A minibinder against a DUF1579 domain-containing protein

The starting design is a helical minibinder of 93 residues that lays its third and fourth helices across a patch of strands and loops on its target, a DUF1579 domain-containing protein. All the structures and binding effects described here are computed, and none is measured.

Target sequence: MMKINYKCFFLFFSLIVVSMYSFAQKTDYTCQNRVYDYLKTTIGMWNVITKDRTSPGVYENNKGKSNITNLIEGCGIKESYRGKYKDKNYAREVMIVGQDSISVEMSALDSEHGSFSILNGKVENDKLVIYWFRNKDVKKLQSKYILSIENKDKFEFSSYLSTDYGKNWALTHERIYSRID

Starting binder: MSKEELISFIEKSMEIIKDTNPEGYKELKKLKEEVESQESPTSKQLNKFLDVALDTIDEYEKANSEFLSKLAKELSDVAIDAVMIFKPELKKQ

Co-folded model of the target and the binder:
């Protein structure tokens, strides 16, 4: 009959309790889990087909890959994209961070430009919609981005421009994401 | 920034508006000549082009004219193409 060592048992039990307690207090960041339940379906590796407008109704197709990762254990997502654009290497970094239960901020950097803009958006009708304006007092030239998640393996990101205060929108850029297993 | 591409967008816009917005035409002609006299265009010159185009689009759409609305669409396409090629930062103002 095997002799039970109560000192070893208490040490082992104490390690289990500390581990459980530590796990339960692992993360508690204020920004966690705002819009993240919506955004988390985009986490992973993706094949991306892009379409870029070159003239009215004419689009150039390009290919690349994205790695989308968690930011601060549930505050948002970060996309790192690598691919081609006009036969040159192109790279983009995008962050989308939840501000409340439906609102986000988005910022982006790409290999063609070295500066950021911080843009605001909301989840509306199961789509994330982000607006920005060239001239906020007049708002004649506007851009709209729409993130639309079809299912766990496919989503789209589209960019539109308006020259008439958002009355009419022209599709200028589209990204179609297909998950890599 | 490509000088030839910006001049091309200005010229396309001048042709669209020449008979219907003489003040805009004059502004674009002056801008074209300014761009032609330089080795490289500036962001301010691109923004001036866009300002004239957008103001003209707004004027034509307010006119309640099917013909001017068609010209506004044509001018809108030129402006959109310029934005896509030059990709100016649409900064918060």
């Amino acid at each position: 009959m095997m002799k039970i060592n109560y000192k070893c048992f208490f040490l082992f039990f104490s390690l289990i309790v500390v581990s459980m307690y530590s796990f339960a207090q692992k993360t508690d960041y204020t920004c966690q889990n705002r819009v993240y339940d919506y955004l988390k379906t985009t986490i992973g590796m993706w094949n991306v087909i892009t379409k870029d407008r070159t003239s009215p109704g004419v689009y150039e197709n390009n290919k690349g890959k994205s790695n989308i990762t968690n930011l601060i254990e549930g505050c948002g997502i970060k996309e790192s994209y690598r691919g081609k654009y006009k036969d040159k290497n192109y790279a983009r970094e995008v962050m989308i961070v939840g501000q409340d239960s439906i609102s986000v901020e988005m910022s982006a950097l790409d290999s063609e430009h070295g500066s950021f803009s911080i843009l605001n958006g909301k989840v509306e009708n199961d789509k994330l919609v982000i607006y920005w304006f060239r001239n906020k007092d007049v708002k004649k030239l506007q851009s709209k981005y729409i993130l639309s998640i079809e299912n766990k393996d496919k989503f789209e990101f589209s960019s539109y421009l308006s020259t008439d205060y958002g009355k009419n929108w022209a599709l200028t850029h589209e990204r179609i994401y297909s998950r890599i297993d | 920034m490509s000088k030839e591409e910006l001049i091309s967008f200005i010229e396309k816009s001048m042709e669209i508006i020449k008979d219907t917005n003489p003040e805009g035409y004059k502004e674009l002609k002056k801008l074209k000549e300014e761009v032609e006299s330089q080795e490289s265009p500036t962001s301010k010159q691109l923004n001036k082009f866009l300002d004239v185009a957008l103001d003209t689009i707004d004027e034509y759409e307010k006119a309640n004219s099917e013909f001017l609305s068609k010209l506004a669409k044509e001018l809108s396409d030129v402006a959109i193409d310029a934005v896509m090629i030059f990709k100016p930062e649409l900064k918060k103002q």

Helix 3 follows the target's loops. Binder N47 and D51 hold target R134 through a hydrogen bond and a salt bridge, D55 pairs with target K140, and L54 nestles among target K140, L141 and T163. Helix 4 crosses the strands. There, binder D77 and D81 both pair with target R53, S76 hydrogen-bonds to target T163, and I80, V83 and M84 form a nonpolar stripe over target L141, L161 and T172. Each mutant is built on the incumbent, the best design so far, and compared with it.

After I80F/K87P, the binder is predicted to hold the target far more loosely than the starting design does. Binder I80 normally fits between target R53, L161 and T163, while K87 leans on target H113. The mutant cannot be placed reliably. A ring may crowd the site and a proline may disturb helix 4, but the pair doesn't separate these effects.

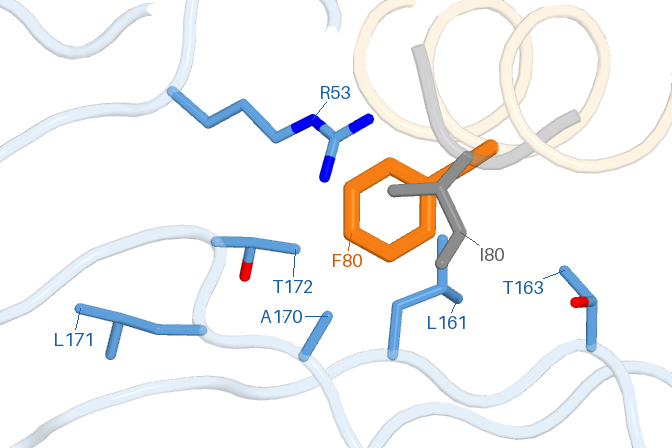
Binder I80F, with the old side chain in gray, the new one in orange, and target residues including R53, L161 and T163 in blue. Dashes in these pictures mark polar contacts in a single prediction; only those that persist from model to model count as bonds in the text.

Against the incumbent, D58S/I80Y is predicted to make a much poorer binder. The tyrosine keeps the isoleucine's neighbors and also reaches target A170, while the serine gives up most of the contact with target K140. The cost could come from accommodating a large polar ring, from removing an acid beside a lysine, or both.

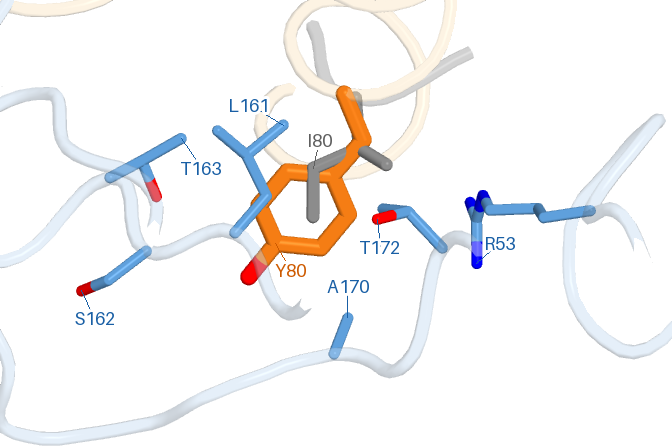
Binder I80Y with target R53, L161, T163 and A170.

Computationally, K29E/I80V binds comparably to the incumbent, which stays. Binder position 29, on helix 2, has no lasting contact either way. Valine retains target R53 and L161 but loses T163, and in a shifted pose binder D58 pairs with target K167 and binder Q93 meets target Y145. A smaller beta-branched residue seems tolerable at 80.

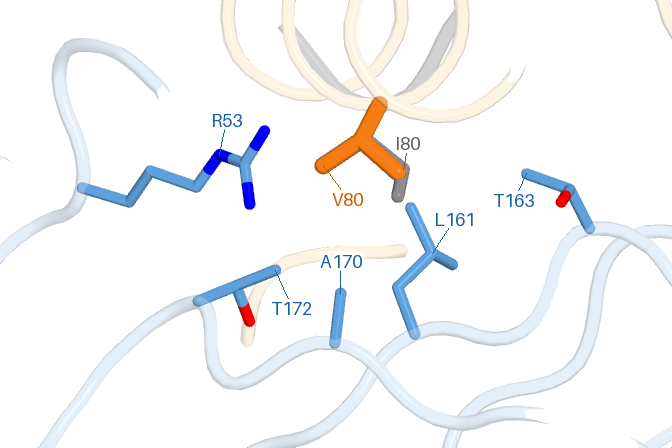
Binder I80V with target R53, L161 and T163.

The I80L mutant is one to drop, with far worse predicted binding. The fit against target R53, L161 and T163 gives way to a complex with no dependable arrangement. Leucine matches isoleucine in size and is similarly nonpolar, so I infer that shape matters here, particularly branching next to the backbone.

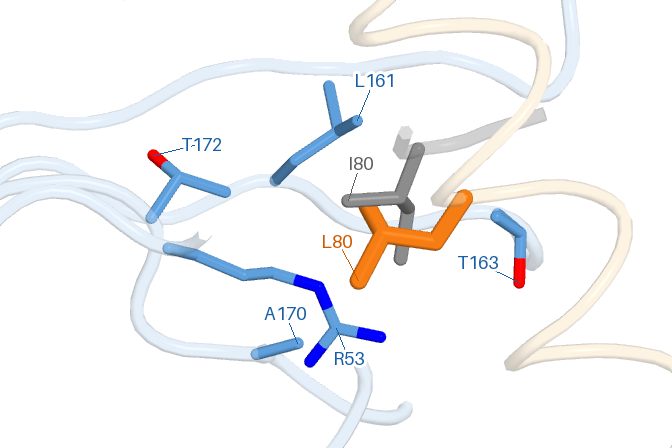
Binder I80L with target R53, L161, T163 and T172.

The expected effect of D51Y/D81L is that binding gets much weaker. The salt bridges to target R134 and R53 both go, leaving the tyrosine grazing target D137 and V138 and the leucine grazing T54. The binder shifts, and its S76 and I80 lose target T163. New contacts farther along helix 4 apparently cannot compensate.

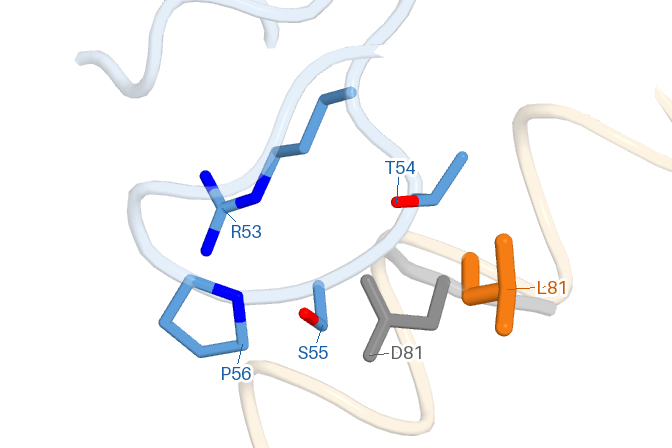
Binder D81L with target R53, T54, S55 and P56.

If I had to sum up the prediction for D55F in a word, it'd be worse, and by a wide margin. The aspartate's salt bridge to target K140 becomes a glancing touch from a ring, and the pose moves. This lysine seems to need a countercharge more than a nonpolar neighbor.

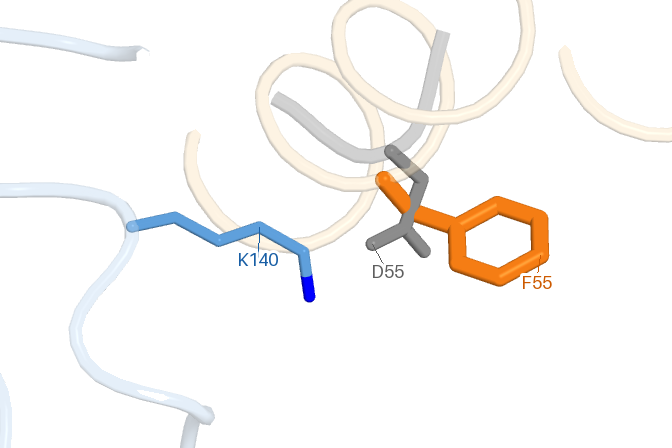
Binder D55F with target K140.

After I80F/V83G, the modelled grip is far looser than the incumbent's. Both original side chains rest on target L161, with V83 also covering target L141, and the mutant finds no convincing placement. Glycine removes that cover and tends to loosen helices, though the ring at 80 could equally be responsible.

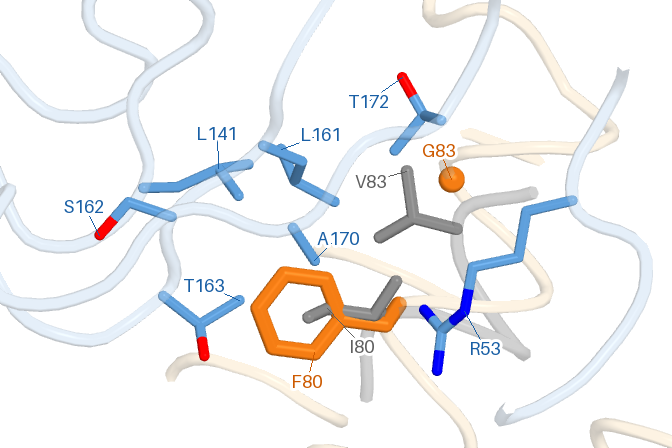
Binder I80F/V83G with target R53, L141, L161 and T163.

Against the incumbent, L50F/K91R is predicted to make a better binder, and both mutations carry forward. Binder L50 only skims target R134, whereas F50 settles against target V138 and L141. Binder K91 is marginal near target W132 and R134, whereas R91 lies against target Y85, hydrogen-bonds to it and pairs with target E112. The pose shifts too, bringing binder E89 and K92 into contact. Both new side chains look useful, so neither gets sole credit.

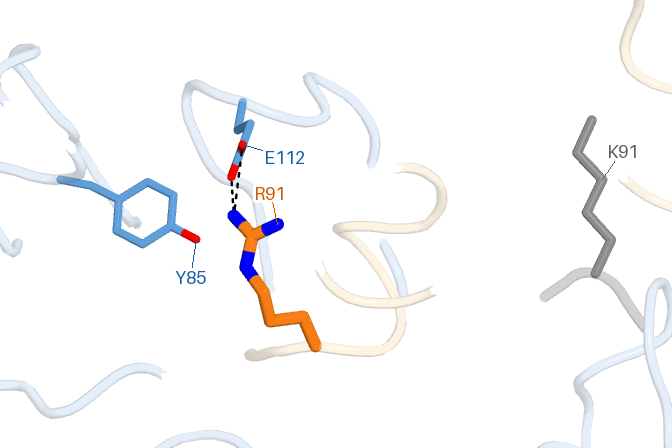
Binder K91R with target Y85 and E112, the old binder laid onto the new pose.

Computationally, L54I/V83S compares very unfavorably with the new incumbent. Binder L54 touches target V138, K140, L141 and T163, and V83 touches L141 and L161; the mutant's position is too uncertain to read. Reshaping one side chain and making the other polar plausibly spoils their shared packing around target L141.

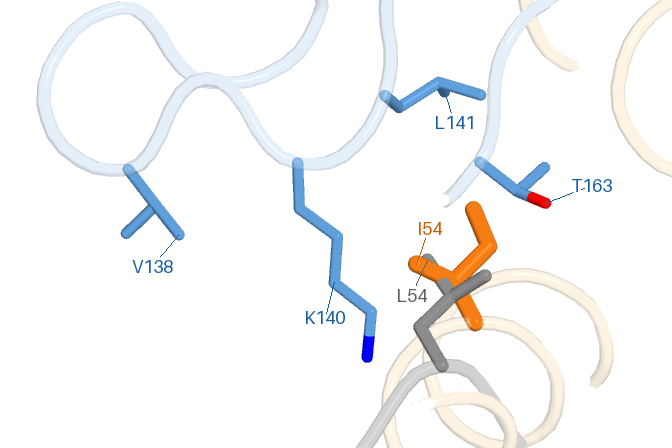
Binder L54I with target V138, K140, L141 and T163.

The D77E/D81G mutant is a discard, predicted to bind far worse. Glutamate at 77 preserves the salt bridge to target R53 and the contact with P56. Glycine at 81 abandons the second bridge to R53, and binder I80 slips off target T163. I suspect the glycine, though it isn't tested alone.

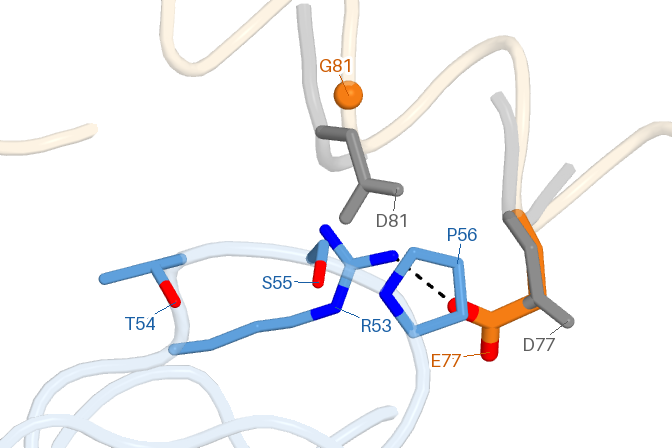
Binder D77E/D81G with target R53, T54, S55 and P56.

The expected effect of I85V is that binding gets neither stronger nor weaker, so the incumbent stands. Neither side chain engages the target steadily, which may explain the indifference. Nearby, binder P88 replaces E89 against target H113, and binder Q93 leaves target A108.

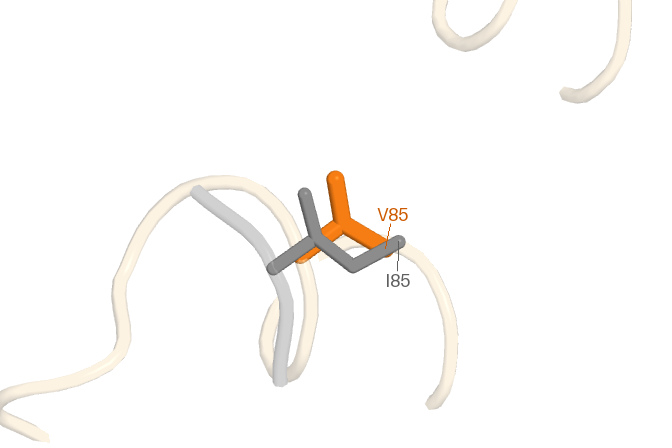
Binder I85V, with no target residue close enough to draw.

In a word, the prediction for V83L is worse. Leucine still reaches target L141 and L161, but binder F50 and L54 lose L141, and binder I80 loses L161. The extra carbon appears to prop the surfaces apart, keeping its own contacts at its neighbors' expense.

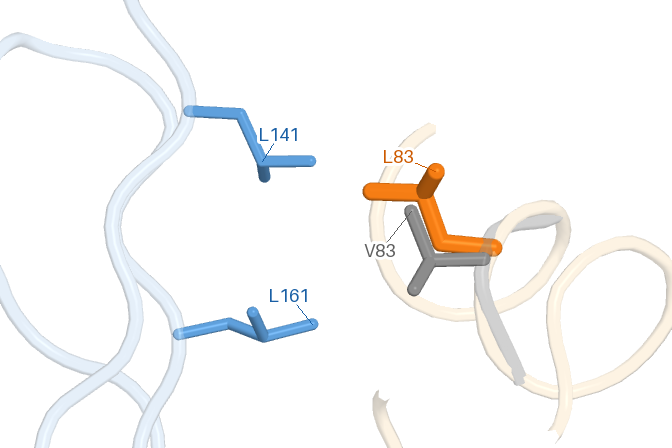
Binder V83L with target L141 and L161.

After E61M/D81E, the binder is predicted to hold on more loosely than the incumbent. Methionine removes an acid from beside target D164, which ought to ease repulsion, but finds no partner. Glutamate at 81 loses the bridge to target R53 and merely brushes T54, S55 and P56, while binder I80 loses target T163. Side-chain length may matter at 81 as well as charge, although either mutation could contribute.

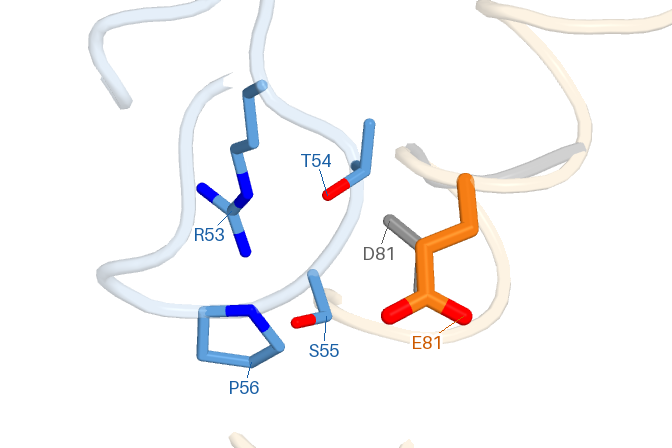
Binder D81E with target R53, T54, S55 and P56.

Against the incumbent, K87M is predicted to improve binding, and it is kept. The lysine hardly engages target V138 and L141, whereas methionine lies against target W132. A flexible, uncharged, sulfur-bearing chain suits an indole ring, which probably explains the gain. Elsewhere, binder N47 and F50 engage target R134, though some contacts lapse, including binder I80 with target T163.

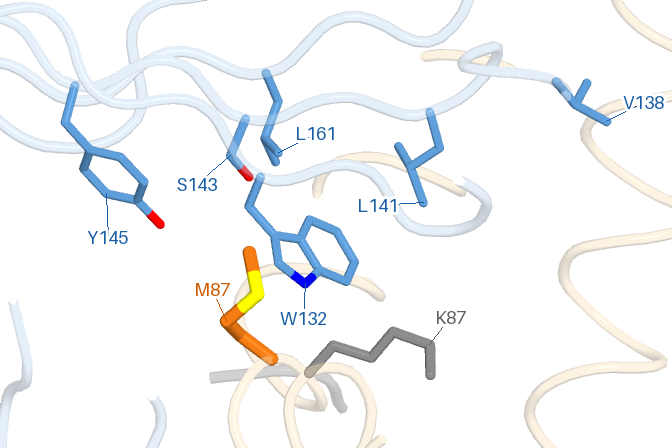
Binder K87M with target W132, V138, L141 and Y145.

Computationally, F50L/P88G compares favorably with the incumbent and replaces it. Position 50 returns to leucine and stays against target R134. Proline at 88 scarcely meets target S115, but glycine makes a backbone hydrogen bond to it. The backbone of binder I85 also bonds to target H113, and binder D58 pairs with target K140. Glycine's flexibility and free amide may let this segment settle, but the reversion could contribute too.

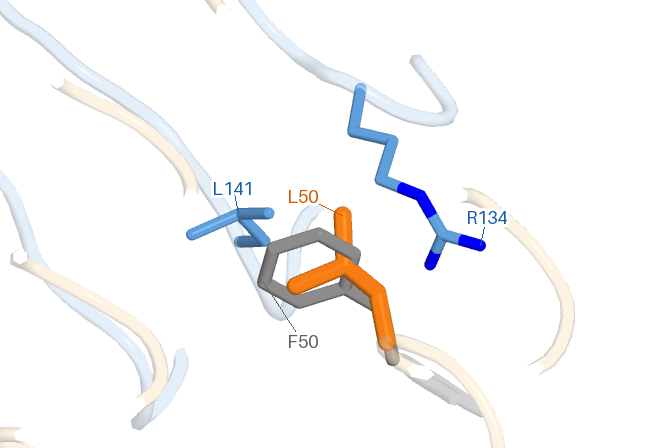
Binder F50L with target R134 and L141.

The I85L mutant brings no predicted gain or loss and is not kept. The backbone hydrogen bond to target H113 gives way to faint contacts with target K86 and H113. The contacts don't explain why losing that bond costs so little.

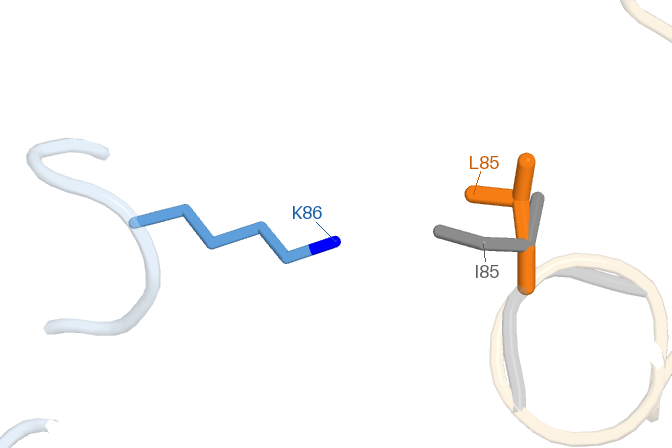
Binder I85L with target K86.

The best design overall is the one left by F50L/P88G, which differs from the start by K87M/P88G/K91R. It is predicted to bind far better than the starting design, with a confidently modelled interface.

Final binder: MSKEELISFIEKSMEIIKDTNPEGYKELKKLKEEVESQESPTSKQLNKFLDVALDTIDEYEKANSEFLSKLAKELSDVAIDAVMIFMGELRKQ

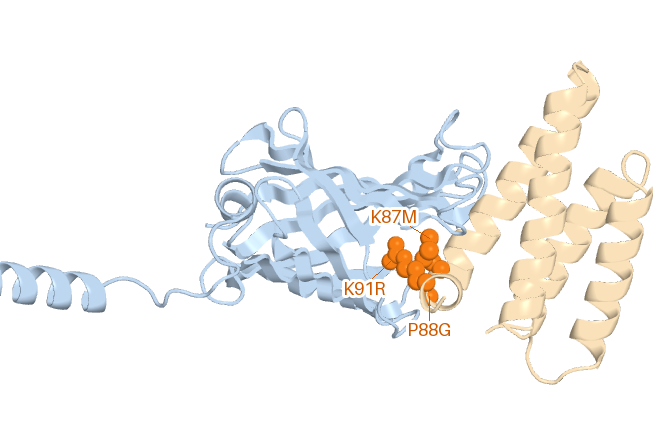
The whole final complex, with the target in pale blue, the binder in pale orange and the changes K87M/P88G/K91R as orange spheres.

The predictions favor a closely fitted nonpolar center, with binder L54, I80 and V83 over target L141, L161 and T163. Position 80 appears to want a beta-branched side chain, isoleucine or perhaps valine, and 83 does best as valine. Avoid leucine at either. Mutants with rings at 80, or glycine or serine at 83, also fare badly, though always alongside another mutation.

Around that center, they favor acids facing the target's basic residues: binder D51 for R134, D55 and D58 for K140, and D77 and D81 for R53, supported by hydrogen bonds from binder N47 and S76. Avoid trading these acids for nonpolar bulk, and keep aspartate at 81, where even glutamate misses the bridge.

The room for predicted improvement lies toward the end of helix 4. Position 85 tolerates similar aliphatic residues, while the favored combination puts methionine at 87 against target W132, glycine at 88 beside target S115, and arginine at 91, which in the final complex lies along target S117, W132 and Y145 and hydrogen-bonds to that tyrosine.